# A nanobody against the Co2+/Mg2+ efflux protein ApaG

The target is the Co2+/Mg2+ efflux protein ApaG from a Gammaproteobacteria bacterium, and the binder is a nanobody. Residues in each are numbered sequentially along the chain shown.

Target sequence: MEASEFIKIDVTTSYIREQSDPVCGRYVFSYSIKIRNDGDERVRLLRRYWHIRDEIGKIQEVNGDGVVGQKPVILPKQTFEYTSAAIISTETGTMRGNYEMEYLSGEKFIAPVDPFLLAIPHVTH

Starting nanobody, the first baseline: EVQLVESGGGLVQAGGSLRLSCVASGIDVSISQIAWYRQPPGNERDWVATIIFGFTYYADSVKGRFTVSRDNAKNTLYLQMNSLEPEDTATYYCWDEDHKIWGQGTLVTVSS

This is the structural model for those sequences.
């Protein structure tokens, strides 16, 4: 069983109306991520990668150390949660990516994040 | 051209306070991920605090003593540093995560 199968990642997104400006083509979304370690060994989050695509096909890629300035250690059965934000030029888009993780031994692996939607609420005015 | 300029550093006695400023140009601080780092003399650069769209995060060593804020009209971030200790002595830098740009730094010296 691959090491990434013990890392469970849940994502919740929200449109941030107060910081968006549709007239200028700026749509801001928060994303809250819960990373649960269902494995037997502690892991450390080292790096993140994001691939962000808007509805007209424009791509943004993010490579960074840690998350929100941190490289958290996630113990067995522990959940680490954080919130960050993304900006796209259209009302909808998708994000996907991964985290590079490390065991105490120094062995590294990739925990993928399945694609998720960024979308404004279309049913409202 | 993205630019970050830190200011407000200086000499202060332990227990004192300082407010650092980070003036940005070429970006909009209200929608940016910007962080404060510090480099103690002879040491590596350590993370201090991050602000992302109003979400704030702090290193354990500064929680409760340091506060990050911004003034969108001036396109400026602030680091309010209270209850300063000698171990807070460092050069303080702004970092723009999106453009991978550092400021030039401002020196803070905390004397006992």
């Amino acid at each position: 069983m691959e090491a990434s199968e013990f890392i469970k990642i849940d994502v919740t997104t929200s449109y941030i109306r107060e910081q968006s400006d549709p007239v200028c083509g700026r749509y801001v979304f928060s994303y809250s991520i819960k990373i649960r370690n269902d494995g037997d060994e502690r892991v450390r989050l080292l790096r993140r990668y994001w691939h962000i695509r808007d509805e007209i096909g424009k791509i943004q890629e993010v490579n960074g150390d840690g998350v929100v300035g941190q490289k958290p250690v996630i113990l067995p059965k522990q959940t680490f949660e954080y919130t960050s934000a993304a900006i796209i030029s259209t009302e909808t888009g998708t994000m996907r990516g991964n985290y590079e993780m490390e065991y105490l031994s120094g062995e590294k692996f990739i925990a993928p994040v399945d694609p998720f939607l960024l979308a404004i609420p279309h049913v409202t005015h | 051209e993205v630019q970050l300029v830190e200011s407000g550093g200086g000499l202060v006695q332990a227990g004192g306070s300082l407010r650092l400023s980070c003036v940005a140009s070429g970006i909009d601080v209200s929608i940016s991920q910007i962080a404060w780092y510090r480099q103690p003399p002879g040491n590596e650069r350590d993370w201090v605090a991050t602000i992302i769209f109003g979400f704030t995060y702090y290193a354990d060593s500064v929680k409760g003593r340091f506060t990050v804020s911004r003034d969108n009209a001036k396109n400026t971030l602030y680091l309010q540093m209270n209850s300063l200790e000698p171990e807070d002595t460092a050069t303080y830098y702004c970092w723009d995560e999106d453009h991978k740009i550092w400021g030039q730094g401002t020196l803070v010296t905390v004397s006992s």

Nothing here was measured at the bench: the structures, the contacts and every effect on binding are computed predictions.

## T50M

The first candidate carried T50M in CDR2 of the nanobody. In the baseline, T50 was a small, partly polar side chain packed against the target's V68, a hydrophobic loop residue. Methionine is longer, flexible and wholly without a hydroxyl.

The candidate ranked lower than the baseline, which stayed as it was. M50 still packed against V68, so the contact survived in kind. The likely problem is size: a longer side chain had to be fitted where a compact one had already met V68.

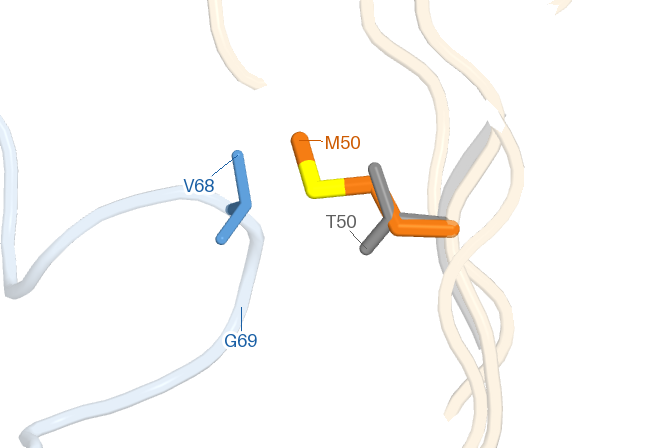
Close-up of T50M near target residues V68 and G69, with the old side chain in gray, the new one in orange and the target in blue. Each close-up shows one of several predicted models, with close polar atoms joined by dashes; the text follows the consensus of the predictions, so the two can differ.

## Y57K

The next substitution, Y57K, was also in CDR2. The baseline's Y57 did two jobs: its ring packed against the target's V68, and its side chain hydrogen-bonded to the backbone of T83, a strand residue. Lysine replaces the aromatic ring with a flexible chain ending in a positive charge.

This substitution was predicted to diminish binding by a large margin, and Y57 was kept. The model found no placement of the variant it could support, so there are no new contacts to describe. A plausible reading is that lysine could not replace the aromatic packing on V68.

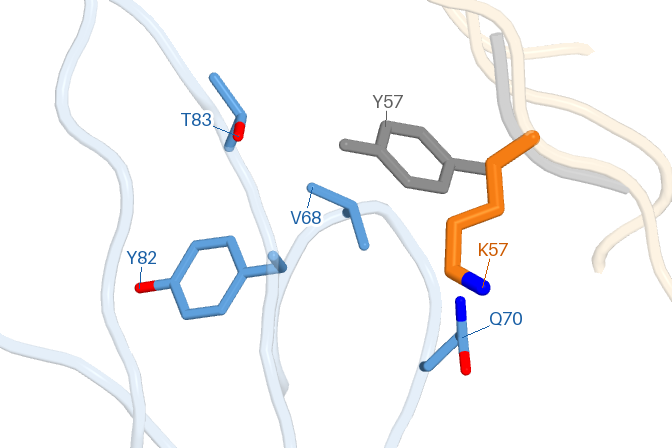
Close-up of Y57K, with the variant laid onto the earlier design's pose, near target residues V68, Q70, Y82 and T83.

## F53T

F53T changed another CDR2 position. F53 had a broad hydrophobic footprint in the baseline, packing against Q19, V28, A85 and I87 of the target. Threonine is much smaller and carries a hydroxyl, so it can cover far less of that surface.

The candidate came out level with the baseline in the prediction, and F53 was retained. T53 made only light contact with I16, Q19, V28 and A85. Losing so much packing without a clear penalty suggests that the full bulk of phenylalanine was not essential here.

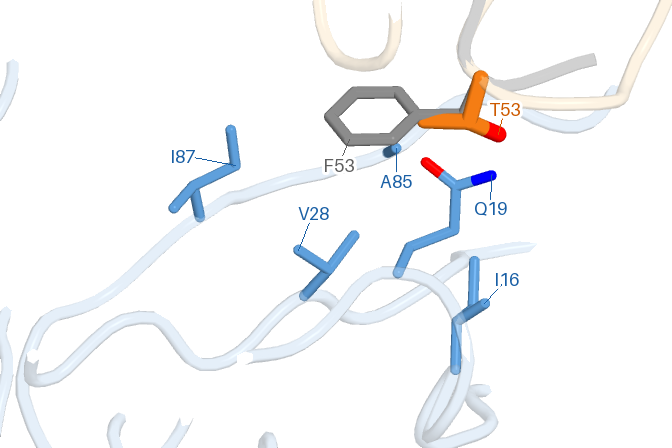
Close-up of F53T near target residues I16, Q19, V28, A85 and I87.

## Y57V

Position 57 came up again, this time as Y57V on the same baseline. The tyrosine still packed against the target's V68 and hydrogen-bonded through its side chain to the backbone of T83. Valine is hydrophobic, but it is small and has no group that can form a hydrogen bond.

The substitution was expected to reduce affinity severely, so the tyrosine stayed. Again, the variant gave no reliable bound arrangement. Valine keeps some greasy character, yet it lacks both the ring and the hydroxyl, and the loss of the two together probably accounts for the fall.

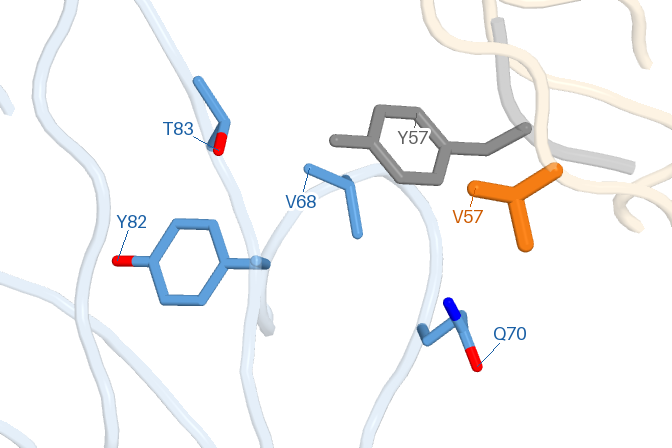
Close-up of Y57V, showing target residues V68, Q70, Y82 and T83.

## I52G

I52G removed an entire side chain from CDR2. In the baseline, I52 packed against V68 and S84 of the target, a branched hydrophobic group set between a loop residue and a strand residue. Glycine has no side chain beyond a hydrogen, and it also allows the backbone more freedom.

The candidate ranked far lower, and I52 was kept. No trustworthy pose emerged for the variant, so its contacts cannot be compared with the old ones. The simplest inference is that this position needs some hydrophobic volume, which glycine cannot supply.

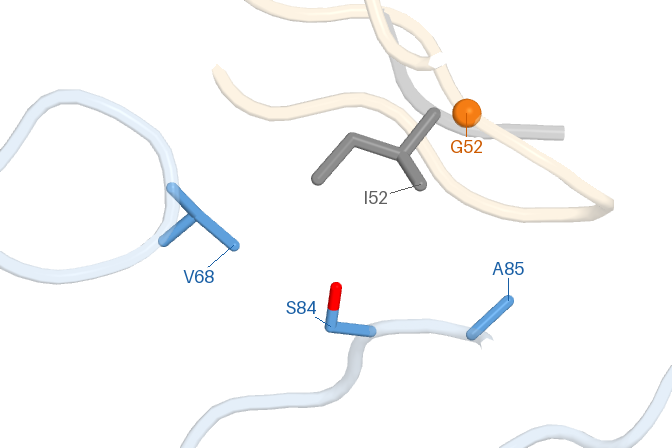
Close-up of I52G near target residues V68, S84 and A85.

## D28R

D28R reversed a charge in CDR1. In the baseline, the nanobody's negatively charged D28 lay near the target's positively charged R26 but made only slight contact with it. Arginine puts a positive charge at the same position.

The prediction showed no meaningful difference between the candidate and the baseline, and D28 was kept. R28 sat close to R26, placing two like charges near each other. That would normally be unfavorable. The small effect may mean that neither side chain was held firmly against R26 in this version of the interface.

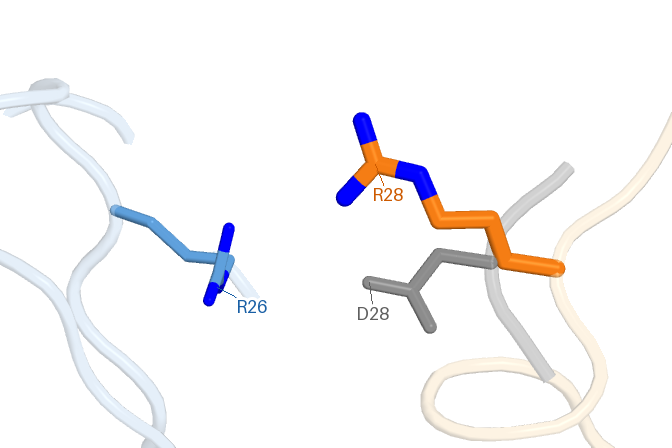
Close-up of D28R near target residue R26.

## T50I

T50I returned to the CDR2 residue that packed against the target's V68. Isoleucine is bulkier than threonine and replaces its hydroxyl with hydrocarbon, though both side chains branch close to the backbone.

The candidate came out behind in the prediction, and the baseline did not change. I50 still packed against V68. Elsewhere, the side chain of the nanobody's K100 lost its hydrogen bond to the backbone of N63 on the target. As with methionine, added hydrophobic bulk at 50 was no improvement, and the size of the side chain is a reasonable suspect.

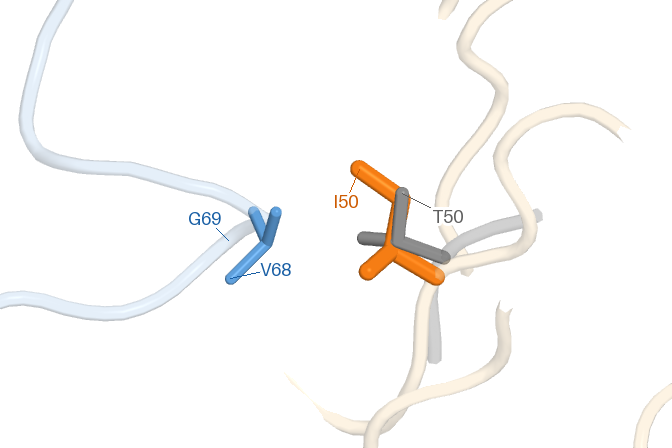
Close-up of T50I near target residues V68 and G69.

## I31V

I31V shortened a hydrophobic side chain in CDR1. I31 packed against the target's R26 and I87 in the baseline, touching the hydrocarbon part of one and the greasy side chain of the other. Valine has the same branched character with one fewer carbon.

This candidate ranked about even with the baseline, and I31 was retained. V31 kept its packing on I87 but no longer packed against R26. The change is conservative, and the preserved hydrophobic contact with I87 may be why so little was lost.

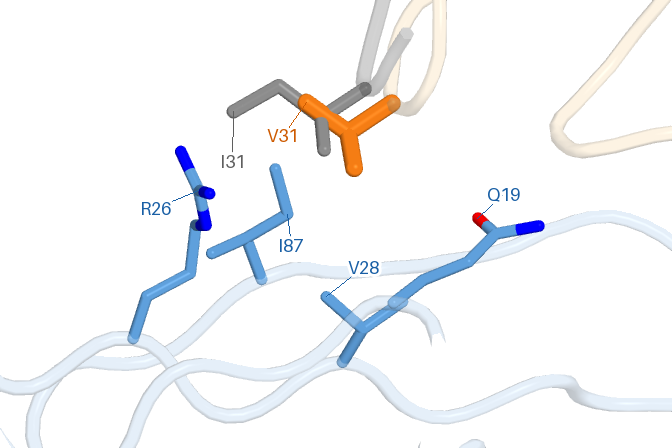
Close-up of I31V near target residues Q19, R26, V28 and I87.

## I52V

I52V trimmed the CDR2 residue that packed against V68 and S84 of the target. Here too, valine keeps a branched, hydrophobic side chain while giving up one carbon.

The substitution was predicted to boost binding, so V52 joined the baseline. The new contacts were light ones, spread over V68, T83, S84 and A85. They do not by themselves explain the gain, since the packing looked thinner than before. One cautious inference is that a slightly smaller hydrophobic group fitted better, while the earlier glycine was too small.

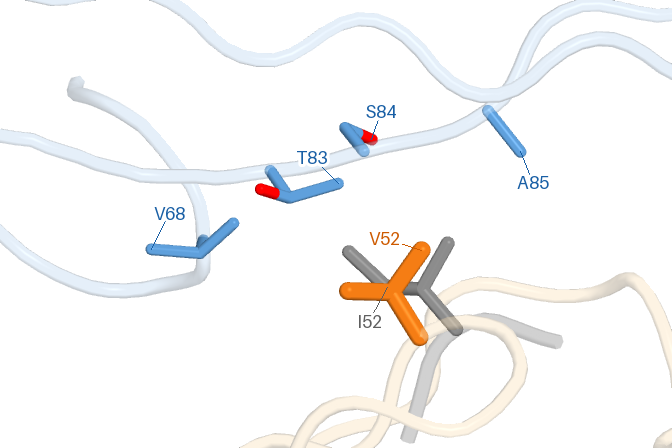
Close-up of I52V near target residues V68, T83, S84 and A85.

## Y57N

With V52 in place, Y57N tested another side chain at position 57. The tyrosine continued to pack against the target's V68 and to hydrogen-bond to the backbone of T83. Asparagine is polar and can form hydrogen bonds, but it is short and has no aromatic ring.

The candidate was expected to hurt binding badly, and Y57 remained. The model again failed to settle on a dependable arrangement. Hydrogen-bonding ability alone was evidently not enough in the prediction, which fits a need for the ring as well.

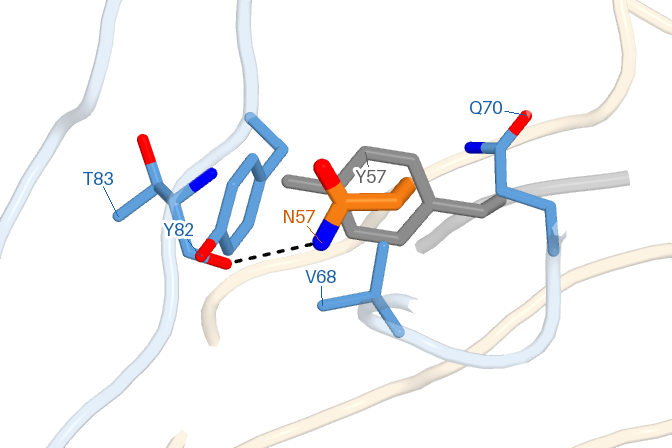
Close-up of Y57N, showing target residues V68, Q70, Y82 and T83.

## E97V

E97V moved to CDR3. The baseline's E97 packed against the target's R48 and formed a salt bridge with it, a pairing of opposite charges. Valine is uncharged and shorter.

Predicted binding fell steeply, and E97 stayed. The variant yielded no bound pose worth interpreting. The most direct explanation is electrostatic: valine cannot pair with the positive charge of R48, which would be left without its partner.

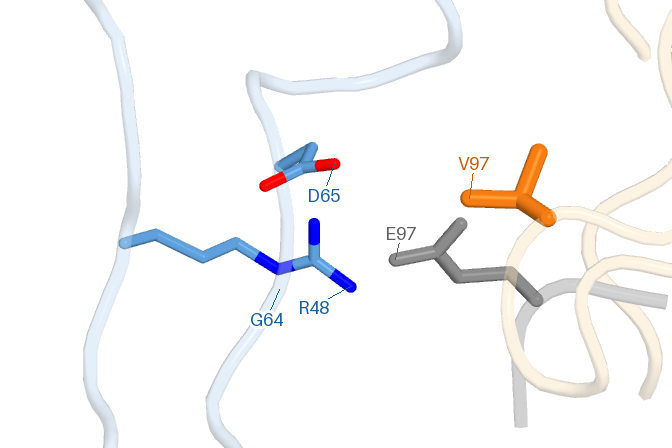
Close-up of E97V near target residues R48, G64 and D65.

## F55W

F55W enlarged an aromatic residue in CDR2. In the current baseline, F55 packed against the target's T83. Tryptophan is also aromatic, but it has a larger, two-ring surface and a polar NH group.

The candidate ranked higher, and W55 was carried forward alongside V52. The new side chain packed against I16, S30, T83 and S84, a wider patch of the target than phenylalanine had covered. The larger aromatic surface is the likely source of the predicted gain.

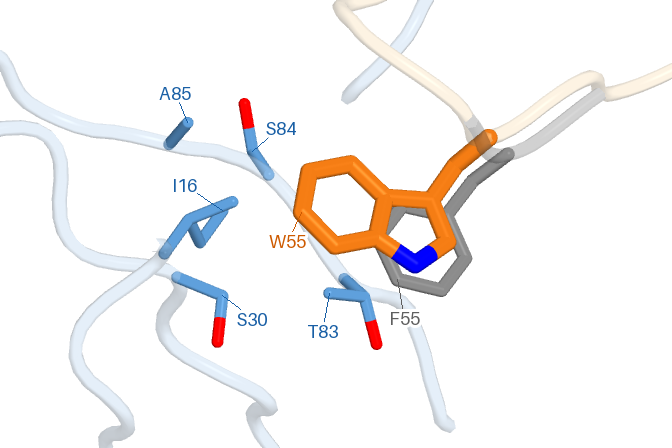
Close-up of F55W near target residues I16, S30, T83, S84 and A85.

## S30I

S30I placed a bulky hydrophobic residue in CDR1. The baseline's S30, small and polar, only grazed the target's Q19, itself a polar helix residue. Isoleucine cannot form a hydrogen bond through its side chain.

The substitution was predicted to diminish binding by a large margin, and S30 was kept. Yet I30 made the same kind of light contact with Q19 as serine had. The listed contacts therefore do not explain so large a drop. A mismatch between a greasy side chain and polar Q19 may contribute, but that is only a partial and tentative account.

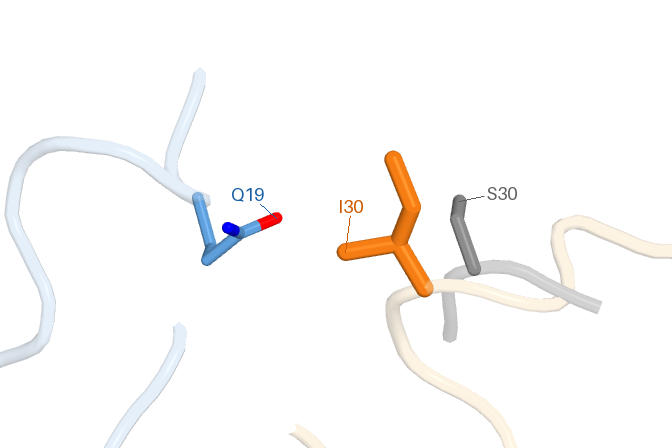
Close-up of S30I near target residue Q19.

## F53L

F53L revisited the CDR2 position where phenylalanine packed against Q19, V28, A85 and I87. Leucine is hydrophobic like phenylalanine but smaller, flexible and not aromatic.

This candidate came out ahead in the prediction, so L53 joined V52 and W55 in the baseline. L53 packed against V28 and A85, a narrower footprint. Around it, the nanobody's D28 formed a salt bridge with R26, S30 hydrogen-bonded to Q19, and I31 packed against Q19, while W55 lost its packing on S84. The smaller side chain may have let neighboring CDR1 residues approach the target more favorably.

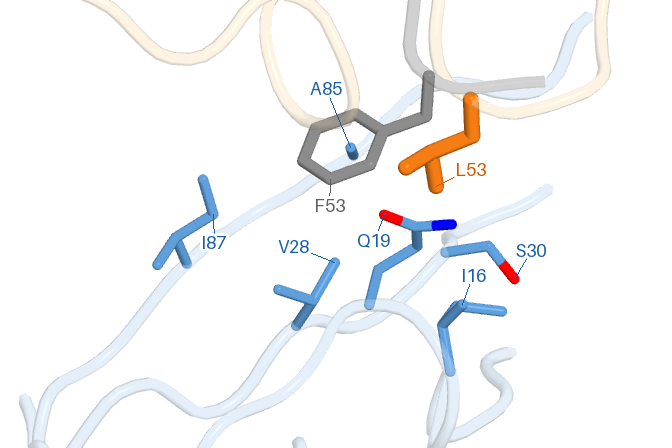
Close-up of F53L near target residues I16, Q19, V28, S30, A85 and I87.

## T50K

T50K was tried on this updated baseline. T50 now packed against the target's V68 and also hydrogen-bonded through its side chain to the backbone of the same residue. Lysine is long and positively charged.

The candidate ranked far lower, and T50 was retained. No credible pose was available for the variant. Lysine brings both length and charge to a place where a short side chain had met hydrophobic V68, and either property could be responsible.

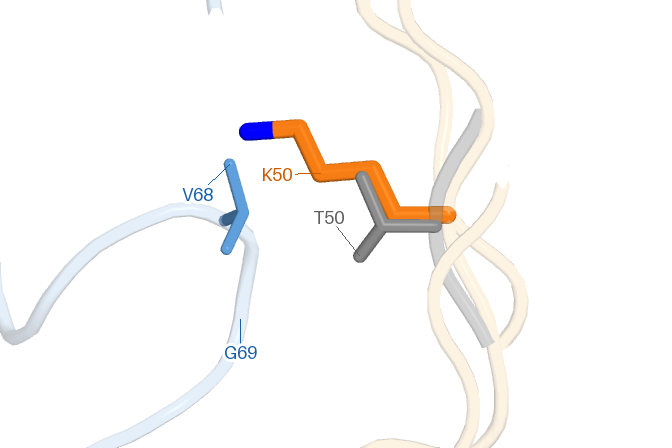
Close-up of T50K near target residues V68 and G69.

## I31F

I31F put an aromatic ring in CDR1. In the baseline, I31 packed against three target residues: Q19, R26 and I87. Phenylalanine is hydrophobic too, but larger and flat.

The substitution was expected to reduce affinity, and I31 stayed. F31 still packed against R26 and I87 but gave up Q19. The losses spread further: D28 no longer formed its salt bridge with R26, S30 lost its hydrogen bond to Q19, and V52 lost its packing on S84. The extra bulk probably disturbed this neighborhood, at the expense of the polar contacts beside it.

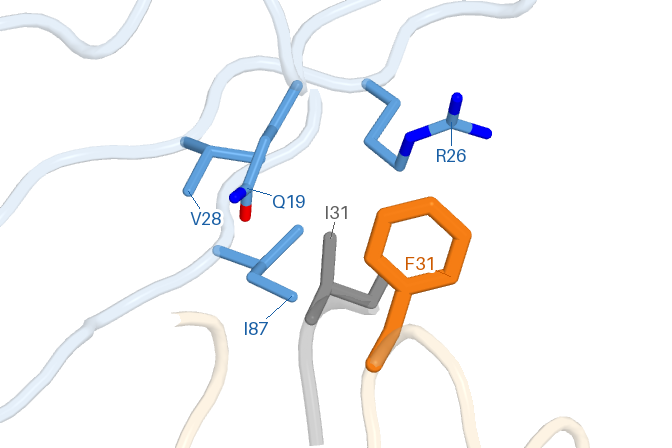
Close-up of I31F near target residues Q19, R26, V28 and I87.

## S30H

S30H exchanged the small CDR1 serine for a larger, ring-bearing polar residue. In the baseline, S30 hydrogen-bonded to the target's Q19. Histidine can also form hydrogen bonds, so the substitution kept polarity while adding size.

The candidate came out behind, and S30 remained. H30 made only slight contact with Q19 and R26, and the hydrogen bond was gone. Polarity alone did not preserve the interaction, which suggests that a small side chain suits this position better.

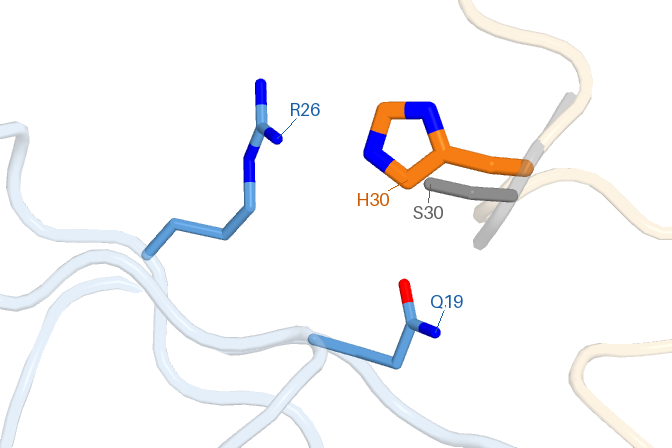
Close-up of S30H near target residues Q19 and R26.

## W55N

W55N replaced the CDR2 tryptophan, which packed against S30 and T83 of the target in the current baseline. Asparagine is short and polar and offers no aromatic surface.

The candidate ranked lower, and W55 was kept. N55 still packed against T83 but no longer reached S30. The reduced surface is the probable cause, in keeping with the earlier change from phenylalanine to tryptophan.

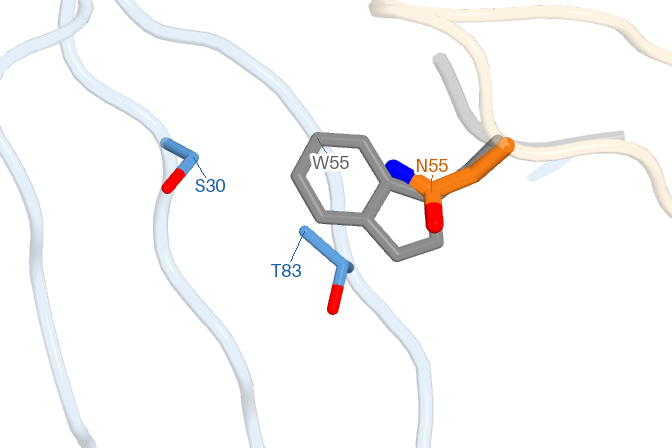
Close-up of W55N near target residues S30 and T83.

## Y57A

Y57A cut the CDR2 tyrosine back to a single methyl group. As before, Y57 packed against the target's V68 and hydrogen-bonded through its side chain to the backbone of T83. Alanine can do neither job in the same way.

Predicted binding dropped sharply, and the baseline kept its tyrosine. No firm bound arrangement was found. Alanine removes the ring and the hydroxyl together, so this result cannot say which of them matters more.

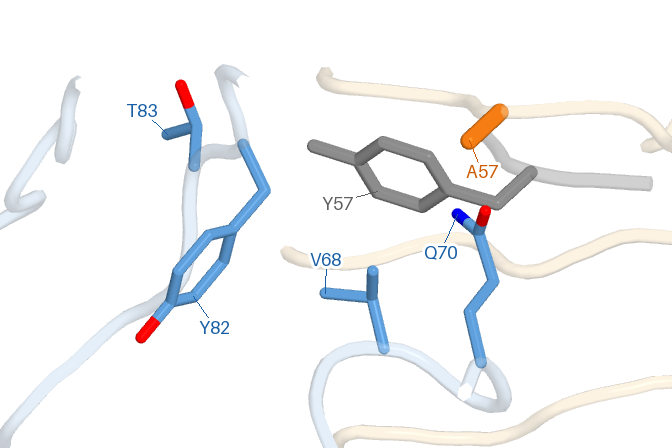
Close-up of Y57A, showing target residues V68, Q70, Y82 and T83.

## The final design

The overall best was the baseline carrying I52V, F55W and F53L. It ranked far higher than the starting nanobody, and its interface was modelled with confidence.

Final nanobody: EVQLVESGGGLVQAGGSLRLSCVASGIDVSISQIAWYRQPPGNERDWVATIVLGWTYYADSVKGRFTVSRDNAKNTLYLQMNSLEPEDTATYYCWDEDHKIWGQGTLVTVSS

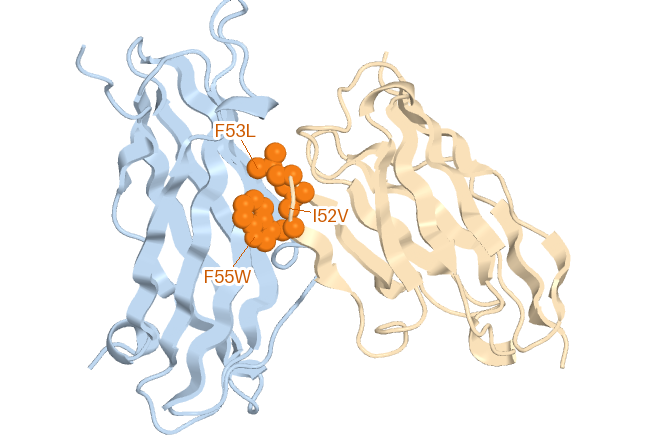
The whole final complex, with the target in pale blue, the binder in pale orange and the side chains that differ from the start shown as orange spheres.

## What this target wants from a binder

The predictions favor a CDR2 that lays a compact hydrophobic and aromatic surface against the target's strands and the loop around V68. Y57 is its most consistent anchor. Lysine, valine, asparagine and alanine all failed badly there, so the position appears to need an aromatic ring and a hydroxyl together, though no variant separated the two.

At 52, a modest branched hydrophobic residue is favored: valine ranked above isoleucine, and glycine fell far behind. At 55, broad aromatic surface is expected to help, with tryptophan ahead of both phenylalanine and asparagine. Position 53 is more forgiving. Leucine did best, while threonine matched phenylalanine, so filling the space with a large ring is unnecessary. At 50, small threonine is preferred beside V68. Methionine and isoleucine were expected to hurt, and lysine much more so.

In CDR3, the negative charge of E97 is worth keeping opposite the target's R48, although valine was the only alternative tested. In CDR1, S30 should stay small and polar near Q19, since both histidine and isoleucine ranked lower. Position 31 favors an aliphatic residue of moderate size: valine was about as good as isoleucine, but phenylalanine was worse. D28 forms a salt bridge with R26 in the final model, yet reversing its charge made little difference in the starting design, so its importance remains uncertain.

Other modelled contacts come from residues that were never varied. Q33 packs against V68 and hydrogen-bonds to S84, W47 packs against G69 and Q70, and K100 hydrogen-bonds through its side chain to the backbone of N63 despite sitting near the like charge of R48. They are reasonable to preserve, but their contribution is untested even in the computation.

The main things to avoid are losing the tyrosine at 57, stripping the side chain at 52, placing a long or charged residue at 50, and crowding CDR1 with bulk that may disturb the polar contacts to Q19 and R26.